The target was a NADAR domain-containing protein from Daldinia.

Target sequence: MPFTNHWRLAKSTRDDKPTKRPSAVPEPKDILYFWRPDERKHGFLSMLYPSPFRDSYFPRKVYPTAEHYLQHHKALLFGDEDTANAVLKCNDPHEARKLADGIKNFDQNIWEENRERIAHDANWHKFTAPYTPRDTLPESCKVWLSISDEALQHAKQMKEALLATDNRQIVHASPLDFIWGNGYWWRISWEKREKWGLNLLGIILMDVRDRIRREEKLKKAMESQEN

Starting nanobody (numbered sequentially, not by an antibody scheme): QVQLQESGGGLVQAGGSLRLSCAASGITISDYYMAWYRQTPGKQRERIAIIKPSGSAQYVDSVKGRFTISRDDAKNTMYLQMNSLIPEDTAVYYCNLILTSGDSYGEFWGRGTQVTVSS

Co-folded model of the target and the binder:
Amino acid sequence: MPFTNHWRLAKSTRDDKPTKRPSAVPEPKDILYFWRPDERKHGFLSMLYPSPFRDSYFPRKVYPTAEHYLQHHKALLFGDEDTANAVLKCNDPHEARKLADGIKNFDQNIWEENRERIAHDANWHKFTAPYTPRDTLPESCKVWLSISDEALQHAKQMKEALLATDNRQIVHASPLDFIWGNGYWWRISWEKREKWGLNLLGIILMDVRDRIRREEKLKKAMESQEN
Amino acid sequence: QVQLQESGGGLVQAGGSLRLSCAASGITISDYYMAWYRQTPGKQRERIAIIKPSGSAQYVDSVKGRFTISRDDAKNTMYLQMNSLIPEDTAVYYCNLILTSGDSYGEFWGRGTQVTVSS
């Protein structure tokens, strides 16, 4: 279950000091904020967004969300196979996240050295997997043939949705996370721009978007040479 | 009525340590994210640490390795252990409890406690 119940509390304490007025610098129109997976326009960018995918190299592993991929491989990084297996058995990515908080033999420095690579891989698979152009899989490997037309169409839609963010700066506006996000709710994010966290998820999403474009350019160039 | 009350601030020499406490009433903290913020005069309040219900935490680089956020759910209290203090740590420190539910977002704040680090 989530760490909170479904309930609303108004801000009830006072003595919150007034923030400085927003600076004269206007907010750029090209910033894209997202936080939760259920947000209508950009919730698909969330690691928690329900978008099942397979690892291109280990196609029997199905990840319900990018978060499951991240936490599964985080557990494997530290040799905690029990936690890695438990993550894949749960449907709720919040539970996967909670399980990963208990990974045995966890070392923060090793995690920090590997987390961006793993998150990039998670998002690469989420937005392109199954990645099965005909020329990358031998005829004897039928992995892409076992994938339904619906799964292929979903993968195409995810890729197209990420590309539709154009060249916008992508910011994970989570008030709960200043490593993967900027640490602020979208409404106050611009005001707090000098205090933003690392936004690693936003950076990775932009890197994946750019990588997709580079690979599409190469593919088109090769097709033009054939004619 | 939800109330957060900070304590443990004061004057300390550079290199010294302080432990801040945030006692909560009117709410049980065990299910909620909590955070410490600090504010210097004329600057925006900044989050320096956040802690999950599980006890896992994040820190900004300026305090990482020197400050430790913790929680004692049995005492309904959050703490900030501040070691190797430097004059730049001088600020009012605020306790924060974060609520999320569906499309709603809310926060409760303490009144703040002053920390002054002399050179």
């Amino acid at each position: 279950m989530p760490f909170t119940n479904h309930w609303r509390l108004a801000k009830s304490t006072r003595d919150d000091k007034p923030t400085k007025r927003p600076s004269a610098v206007p907010e750029p129109k090209d910033i894209l904020y997202f936080w939760r997976p259920d947000e209508r326009k950009h919730g698909f960018l969330s690691m928690l967004y329900p978008s099942p995918f397979r690892d291109s190299y280990f196609p029997r592993k199905v990840y319900p969300t990018a978060e499951h991929y991240l936490q599964h491989h985080k557990a494997l990084l530290f040799g905690d196979e029990d936690t890695a297996n438990a993550v894949l058995k749960c449907n709720d990515p919040h539970e996967a996240r909670k399980l990963a908080d208990g990974i045995k033999n966890f070392d923060q420095n090793i995690w920090e050295e590997n987390r961006e690579r793993i998150a990039h891989d998670a998002n690469w698979h989420k937005f392109t997997a199954p990645y099965t152009p005909r020329d990358t899989l031998p005829e004897s490997c039928k992995v892409w043939l076992s994938i339904s037309d619906e799964a292929l169409q979903h993968a195409k839609q995810m890729k197209e949705a990420l590309l539709a963010t154009d060249n916008r700066q992508i910011v994970h506006a989570s008030p709960l996370d200043f490593i993967w996000g900027n640490g602020y709710w979208w409404r106050i994010s611009w005001e707090k721009r000098e205090k933003w966290g690392l936004n690693l998820l936003g950076i990775i999403l932009m890197d994946v978007r750019d990588r997709i474009r580079r690979e599409e350019k190469l593919k088109k160039a090769m097709e033009s040479q054939e004619n | 009525q939800v109330q957060l009350q900070e304590s443990g601030g004061g004057l300390v020499q550079a290199g010294g340590s302080l432990r801040l406490s945030c006692a909560a009433s009117g709410i049980t903290i065990s299910d909620y994210y909590m955070a410490w913020y600090r504010q210097t005069p004329g600057k925006q309040r900044e989050r320096i640490a956040i802690i999950k219900p599980s006890g896992s935490a994040q820190y900004v680089d300026s305090v990482k390795g020197r400050f430790t956020i913790s929680r004692d759910d049995a005492k309904n209290t959050m703490y900030l252990q501040m070691n190797s203090l430097i004059p730049e740590d001088t600020a009012v420190y605020y306790c924060n409890l974060i609520l999320t539910s569906g499309d709603s977002y809310g926060e409760f704040w303490g009144r703040g406690t002053q920390v002054t680090v002399s050179s």

All structures and binding effects were predicted by computation, and none was measured.

The first design carried p.Tyr33Asp + p.Ser104Gly. The binder's Tyr33, in CDR1, had rested against target Leu176, while Ser104, in CDR3, had grazed target Arg36. It ranked far worse than the start, which remained the working design. No reliable binding pose emerged. A carboxylate probably suited the nonpolar leucine poorly, though glycine may also have loosened CDR3.

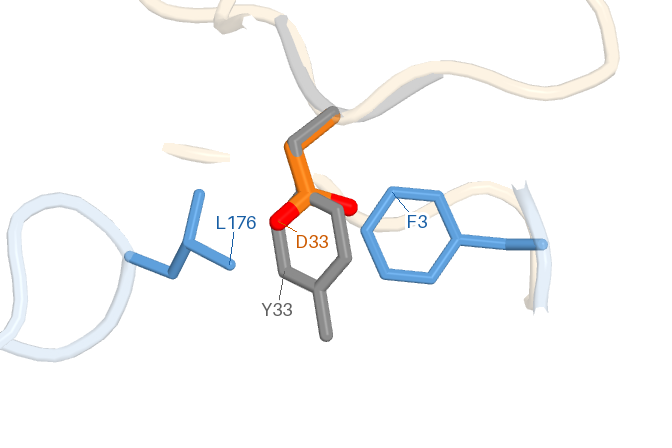
Binder p.Tyr33Asp on the earlier pose near target Phe3 and Leu176, with the old side chain gray, the new one orange and target residues blue. Here and below, any dashes link polar atoms that lie close in one sampled model; the text goes by what most predictions agree on, which may be fewer bonds.

With p.Tyr33His + p.Phe108Tyr, the same Leu176 partner changed alongside a CDR3 phenylalanine that had contacted target Leu9. The predicted effect was positive, and both mutations entered the working design. His33 still lay against Leu176, whereas Tyr108 had no consistent partner. A smaller ring seemed sufficient at position 33, but the contacts did not explain the gain.

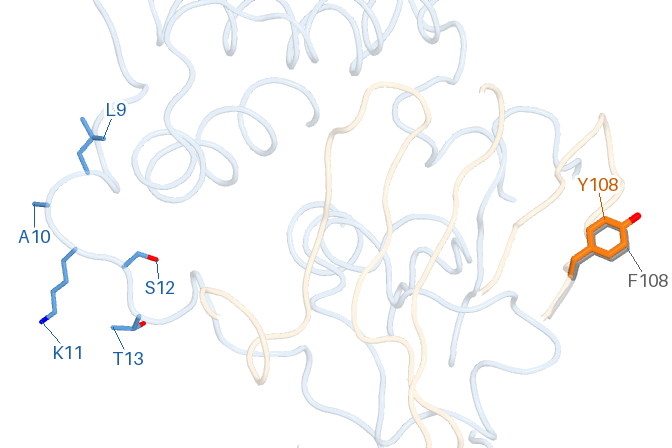
Binder p.Phe108Tyr beside the target stretch from Leu9 to Thr13.

In CDR3, p.Asp103Gly removed an aspartate that had made a backbone hydrogen bond to target Arg36 while sitting near the similarly charged target Asp38. This scored far below the working design and could not be placed with confidence. Any relief of charge repulsion may have been outweighed by glycine's flexibility, which makes a loop costlier to order.

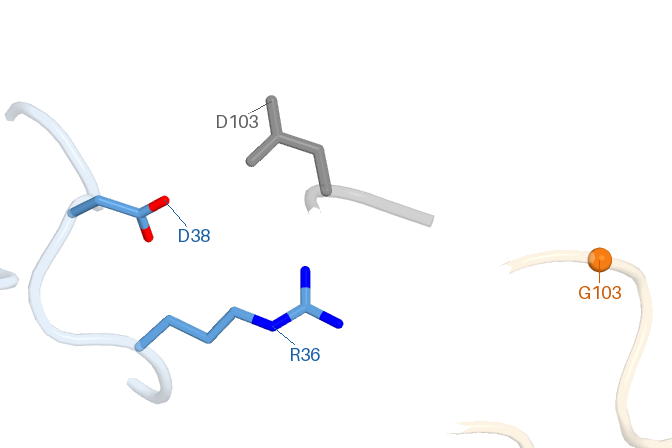
Binder p.Asp103Gly overlaid on the earlier pose, with target Arg36 and Asp38.

The pair p.Asp103Leu + p.Ser104Thr replaced that aspartate and the serine that brushed target Arg36. Binding was predicted to be much weaker, with no dependable pose. Since neither glycine nor leucine had worked, Asp103 may have helped shape the loop, although the threonine could have contributed here.

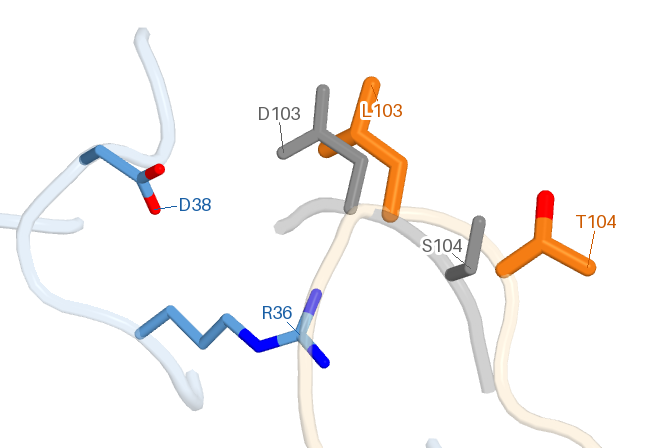
Binder p.Asp103Leu + p.Ser104Thr on the earlier pose, near target Arg36 and Asp38.

In CDR2, p.Ser54Arg + p.Ser56Ala changed two serines that had each hydrogen-bonded to target Asp101. The design ranked far worse. Arg54 formed a salt bridge with that aspartate, but Ala56 lost steady contact and the binder moved. The charge pairing apparently could not offset the added bulk, the lost hydroxyls, or both.

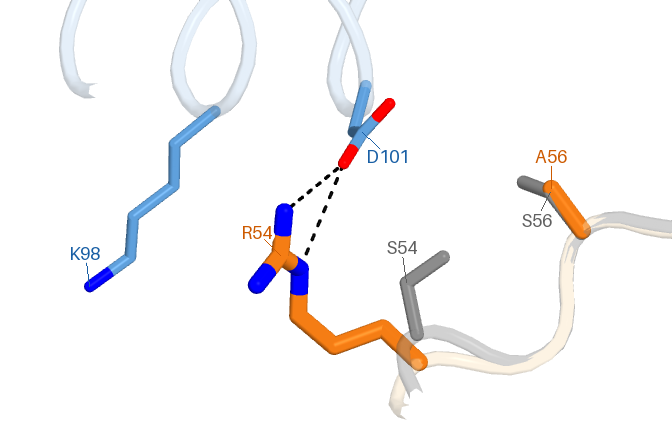
Binder p.Ser54Arg + p.Ser56Ala near target Lys98 and Asp101, with the old binder overlaid on the new pose.

Next came p.Lys52Asn + p.Asp103Gly. Lys52, in CDR2, had formed a salt bridge with target Asp101 despite the nearby positive charge of target Arg97, and Asp103 had made the backbone bond to Arg36. The predicted effect was strongly negative, and the binding mode was uncertain. Losing the salt bridge may have hurt, but p.Asp103Gly alone had already caused a large drop.

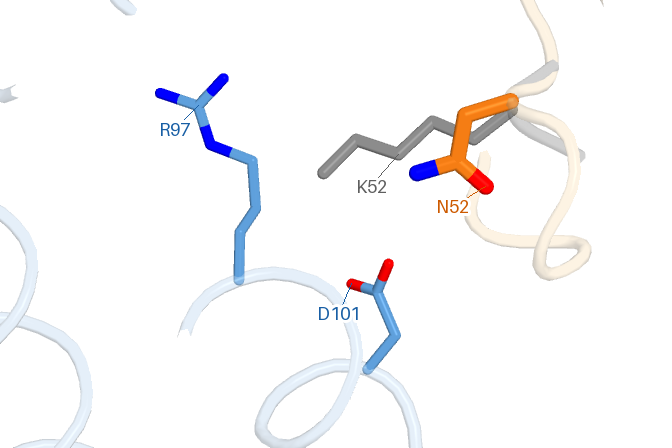
Binder p.Lys52Asn on the earlier pose, with target Arg97 and Asp101.

The mutation p.Thr100Ser took a methyl group from a CDR3 residue that had leaned on target Trp35. It scored far below the working design, and no convincing pose was found. That methyl probably supplied packing against the indole ring, or threonine's branching helped hold the loop in shape.

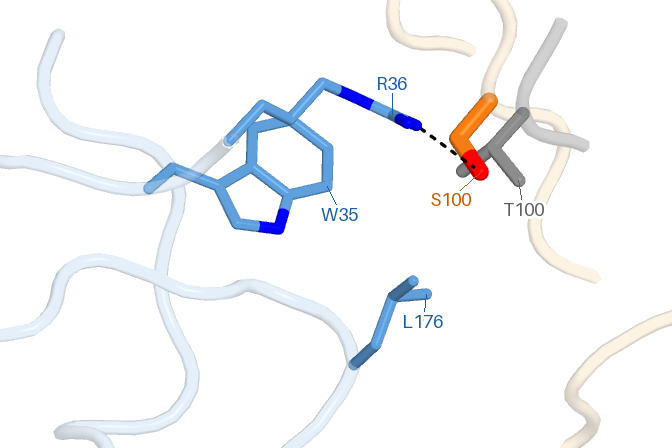
Binder p.Thr100Ser with target Trp35, Arg36 and Leu176.

With p.Ser54His, a ring replaced a CDR2 serine that had both hydrogen-bonded to and packed against target Asp101. This design was predicted to bind more weakly. In a shifted pose, His54 only skimmed target Lys98 and Asp101, suggesting that it was too large to reproduce serine's close fit.

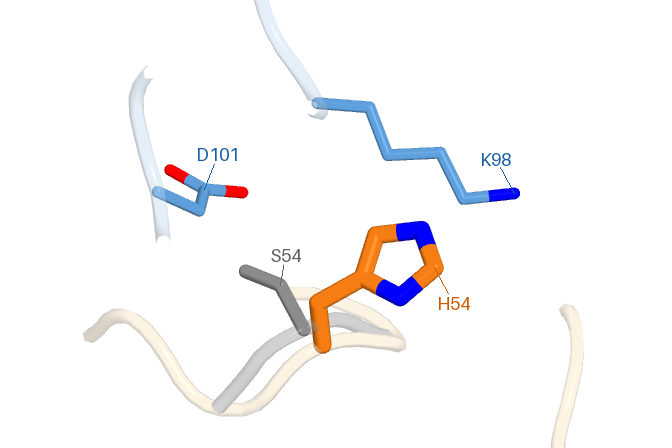
Binder p.Ser54His with target Lys98 and Asp101.

The design p.Ser54Asn + p.Tyr59Arg changed that Asp101 partner and a CDR2 tyrosine in glancing contact with target Phe178 and Ile179. It ranked worse. Asn54 kept a hydrogen bond to Asp101 and Arg59 grazed Phe178, but the binder shifted and its Lys52 lost the salt bridge to Asp101. Keeping the hydrogen bond was apparently not enough, though either mutation could have disturbed the arrangement.

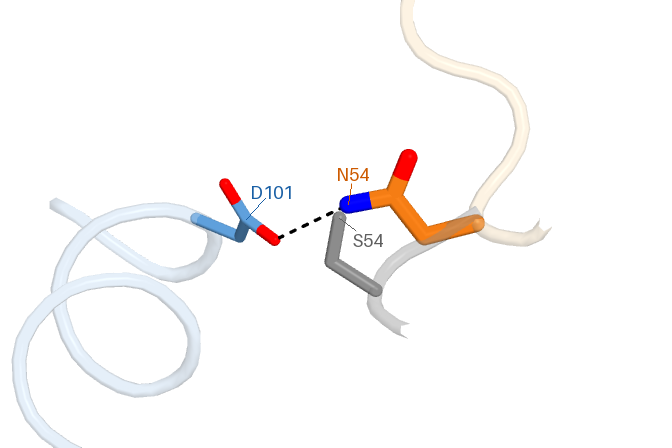
Binder p.Ser54Asn beside target Asp101.

Another substitution, p.Ser54Ile, exchanged the hydroxyl bonded to target Asp101 for a branched hydrocarbon. Its predicted effect was negative. The pose moved, and Ile54 touched the aspartate without a hydrogen bond, so packing alone seemed a poor match for the carboxylate.

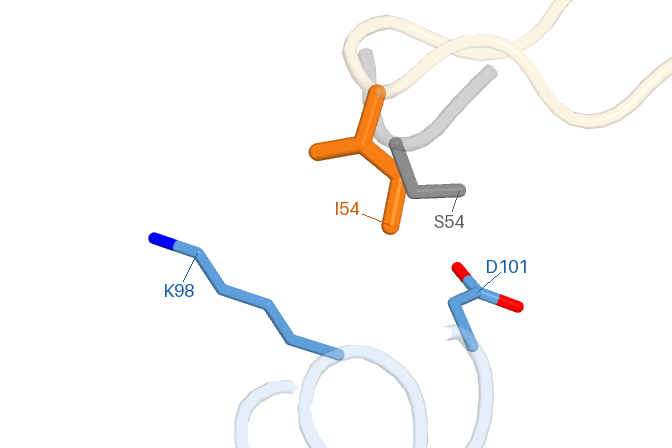
Binder p.Ser54Ile with target Lys98 and Asp101.

Two aromatics arrived with p.Ile50Tyr + p.Ser104Trp. Ile50, in CDR2, had nestled against target Leu176 and Phe178, while Ser104 had only just reached target Arg36. The design was predicted to bind far more weakly and had no trustworthy pose. Tyrosine may have crowded the hydrophobic patch, but its effect could not be separated from that of the tryptophan.

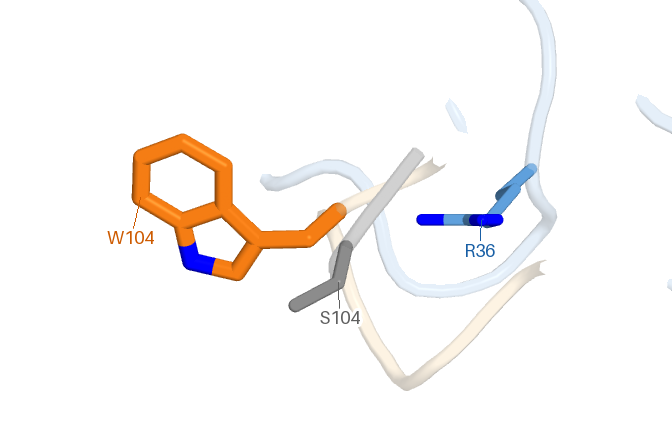
Binder p.Ser104Trp on the earlier pose, beside target Arg36.

Three binder serines changed in p.Ser56Val + p.Ser101Asp + p.Ser104Asp. Ser56 had hydrogen-bonded to target Asp101, and the other two, in CDR3, had lightly touched target Arg36. This scored above the working design and replaced it. In the adjusted pose, Val56 packed against target Asp101, the binder's own Asp101 had no lasting contact, and Asp104 made a backbone hydrogen bond to Arg36. That bond, or extra negative charge near the arginine, may have helped, but no mutation was tested alone.

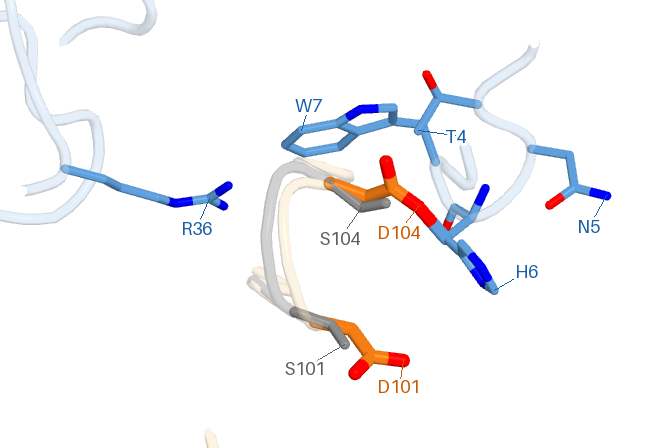
Binder p.Ser101Asp + p.Ser104Asp near target Thr4 to Trp7 and Arg36, with the old binder overlaid on the new pose.

Also in CDR3, p.Leu99Glu + p.Tyr105Val altered a leucine with no regular target partner and a tyrosine that had contacted target Trp7, Trp35, Pro175 and Trp185. Predicted binding was essentially unchanged, so neither mutation was kept. Glu99 likewise found no steady partner, and Val105 retained all but Trp7 as the pose shifted. A smaller hydrophobic residue thus seemed able to cover much of this patch.

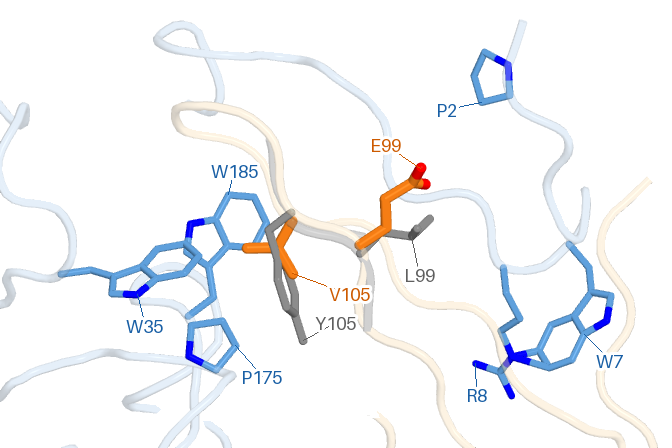
Binder p.Leu99Glu + p.Tyr105Val with target residues including Trp7, Trp35, Pro175 and Trp185.

In p.Tyr59Met + p.Ile98Glu, the CDR2 tyrosine had brushed target Phe178 and the CDR3 isoleucine had pressed against target Leu176. The result ranked far worse, with no well-defined pose. The likelier cause was a charge beside Leu176, echoing p.Tyr33Asp, although both designs included a second mutation.

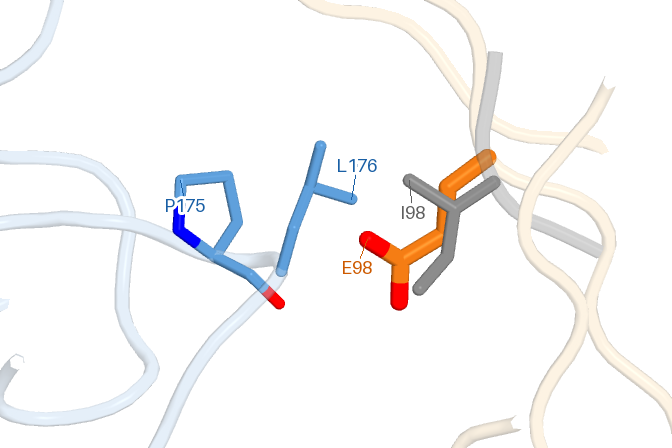
Binder p.Ile98Glu with target Pro175 and Leu176.

The mutation p.Ser54Thr added a methyl group to the CDR2 serine that still touched and hydrogen-bonded to target Asp101. It was predicted to bind more tightly and was carried forward. Thr54 preserved both interactions in a shifted pose. The contacts alone did not explain the gain, but threonine was the only replacement tried here that kept a hydroxyl, and its branching may have steadied that group.

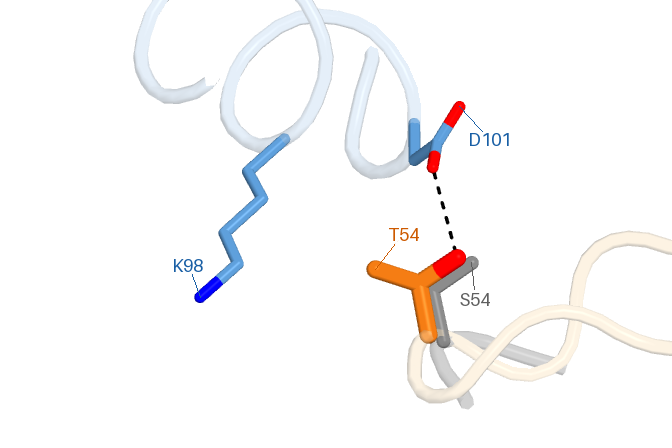
Binder p.Ser54Thr with target Lys98 and Asp101.

The best design overall therefore carried p.Tyr33His + p.Ser54Thr + p.Ser56Val + p.Ser101Asp + p.Ser104Asp + p.Phe108Tyr. It ranked far better than the start, and its interface was predicted with confidence.

Final sequence: QVQLQESGGGLVQAGGSLRLSCAASGITISDYHMAWYRQTPGKQRERIAIIKPTGVAQYVDSVKGRFTISRDDAKNTMYLQMNSLIPEDTAVYYCNLILTDGDDYGEYWGRGTQVTVSS

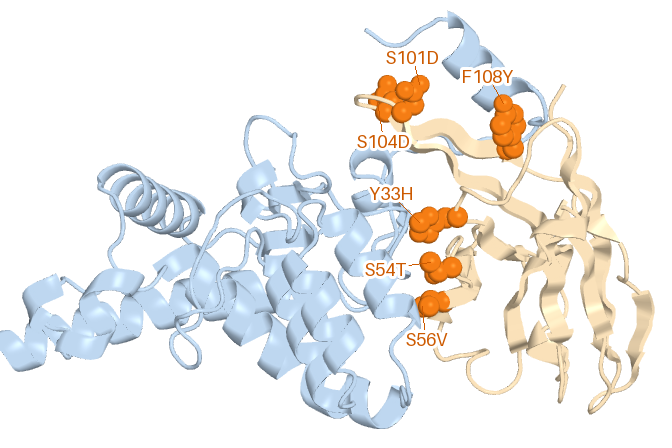
The whole final complex, with the target pale blue, the binder pale orange and side chains that differ from the start as orange spheres.

Overall, the predictions favored uncharged packing around target Leu176 and Phe178, supplied largely by binder His33, Ile50, Val60 and Ile98. Facing target Asp101, they favored Lys52 and a small hydroxyl residue at position 54, preferably threonine, while position 56 accepted valine. In CDR3, they favored Thr100 against target Trp35, a hydrophobic residue at 105, and aspartates at 103 and 104, in a loop whose backbone bonded to target Arg36.

Other modelled contacts were never varied, so their importance remained untested. Binder Arg47 and Gln58 hydrogen-bonded to the target loop spanning Pro175 to Gly183, and framework Arg45, Glu46 and Lys64 formed salt bridges with target Asp16, Lys195 and Glu112, respectively.

The predictions most clearly disfavored serine at binder position 100, glycine at 103 and side chains larger than threonine at 54. On the less direct evidence of combined mutations, they also argued against acidic residues beside target Leu176 and bulky aromatics at binder positions 50 and 104.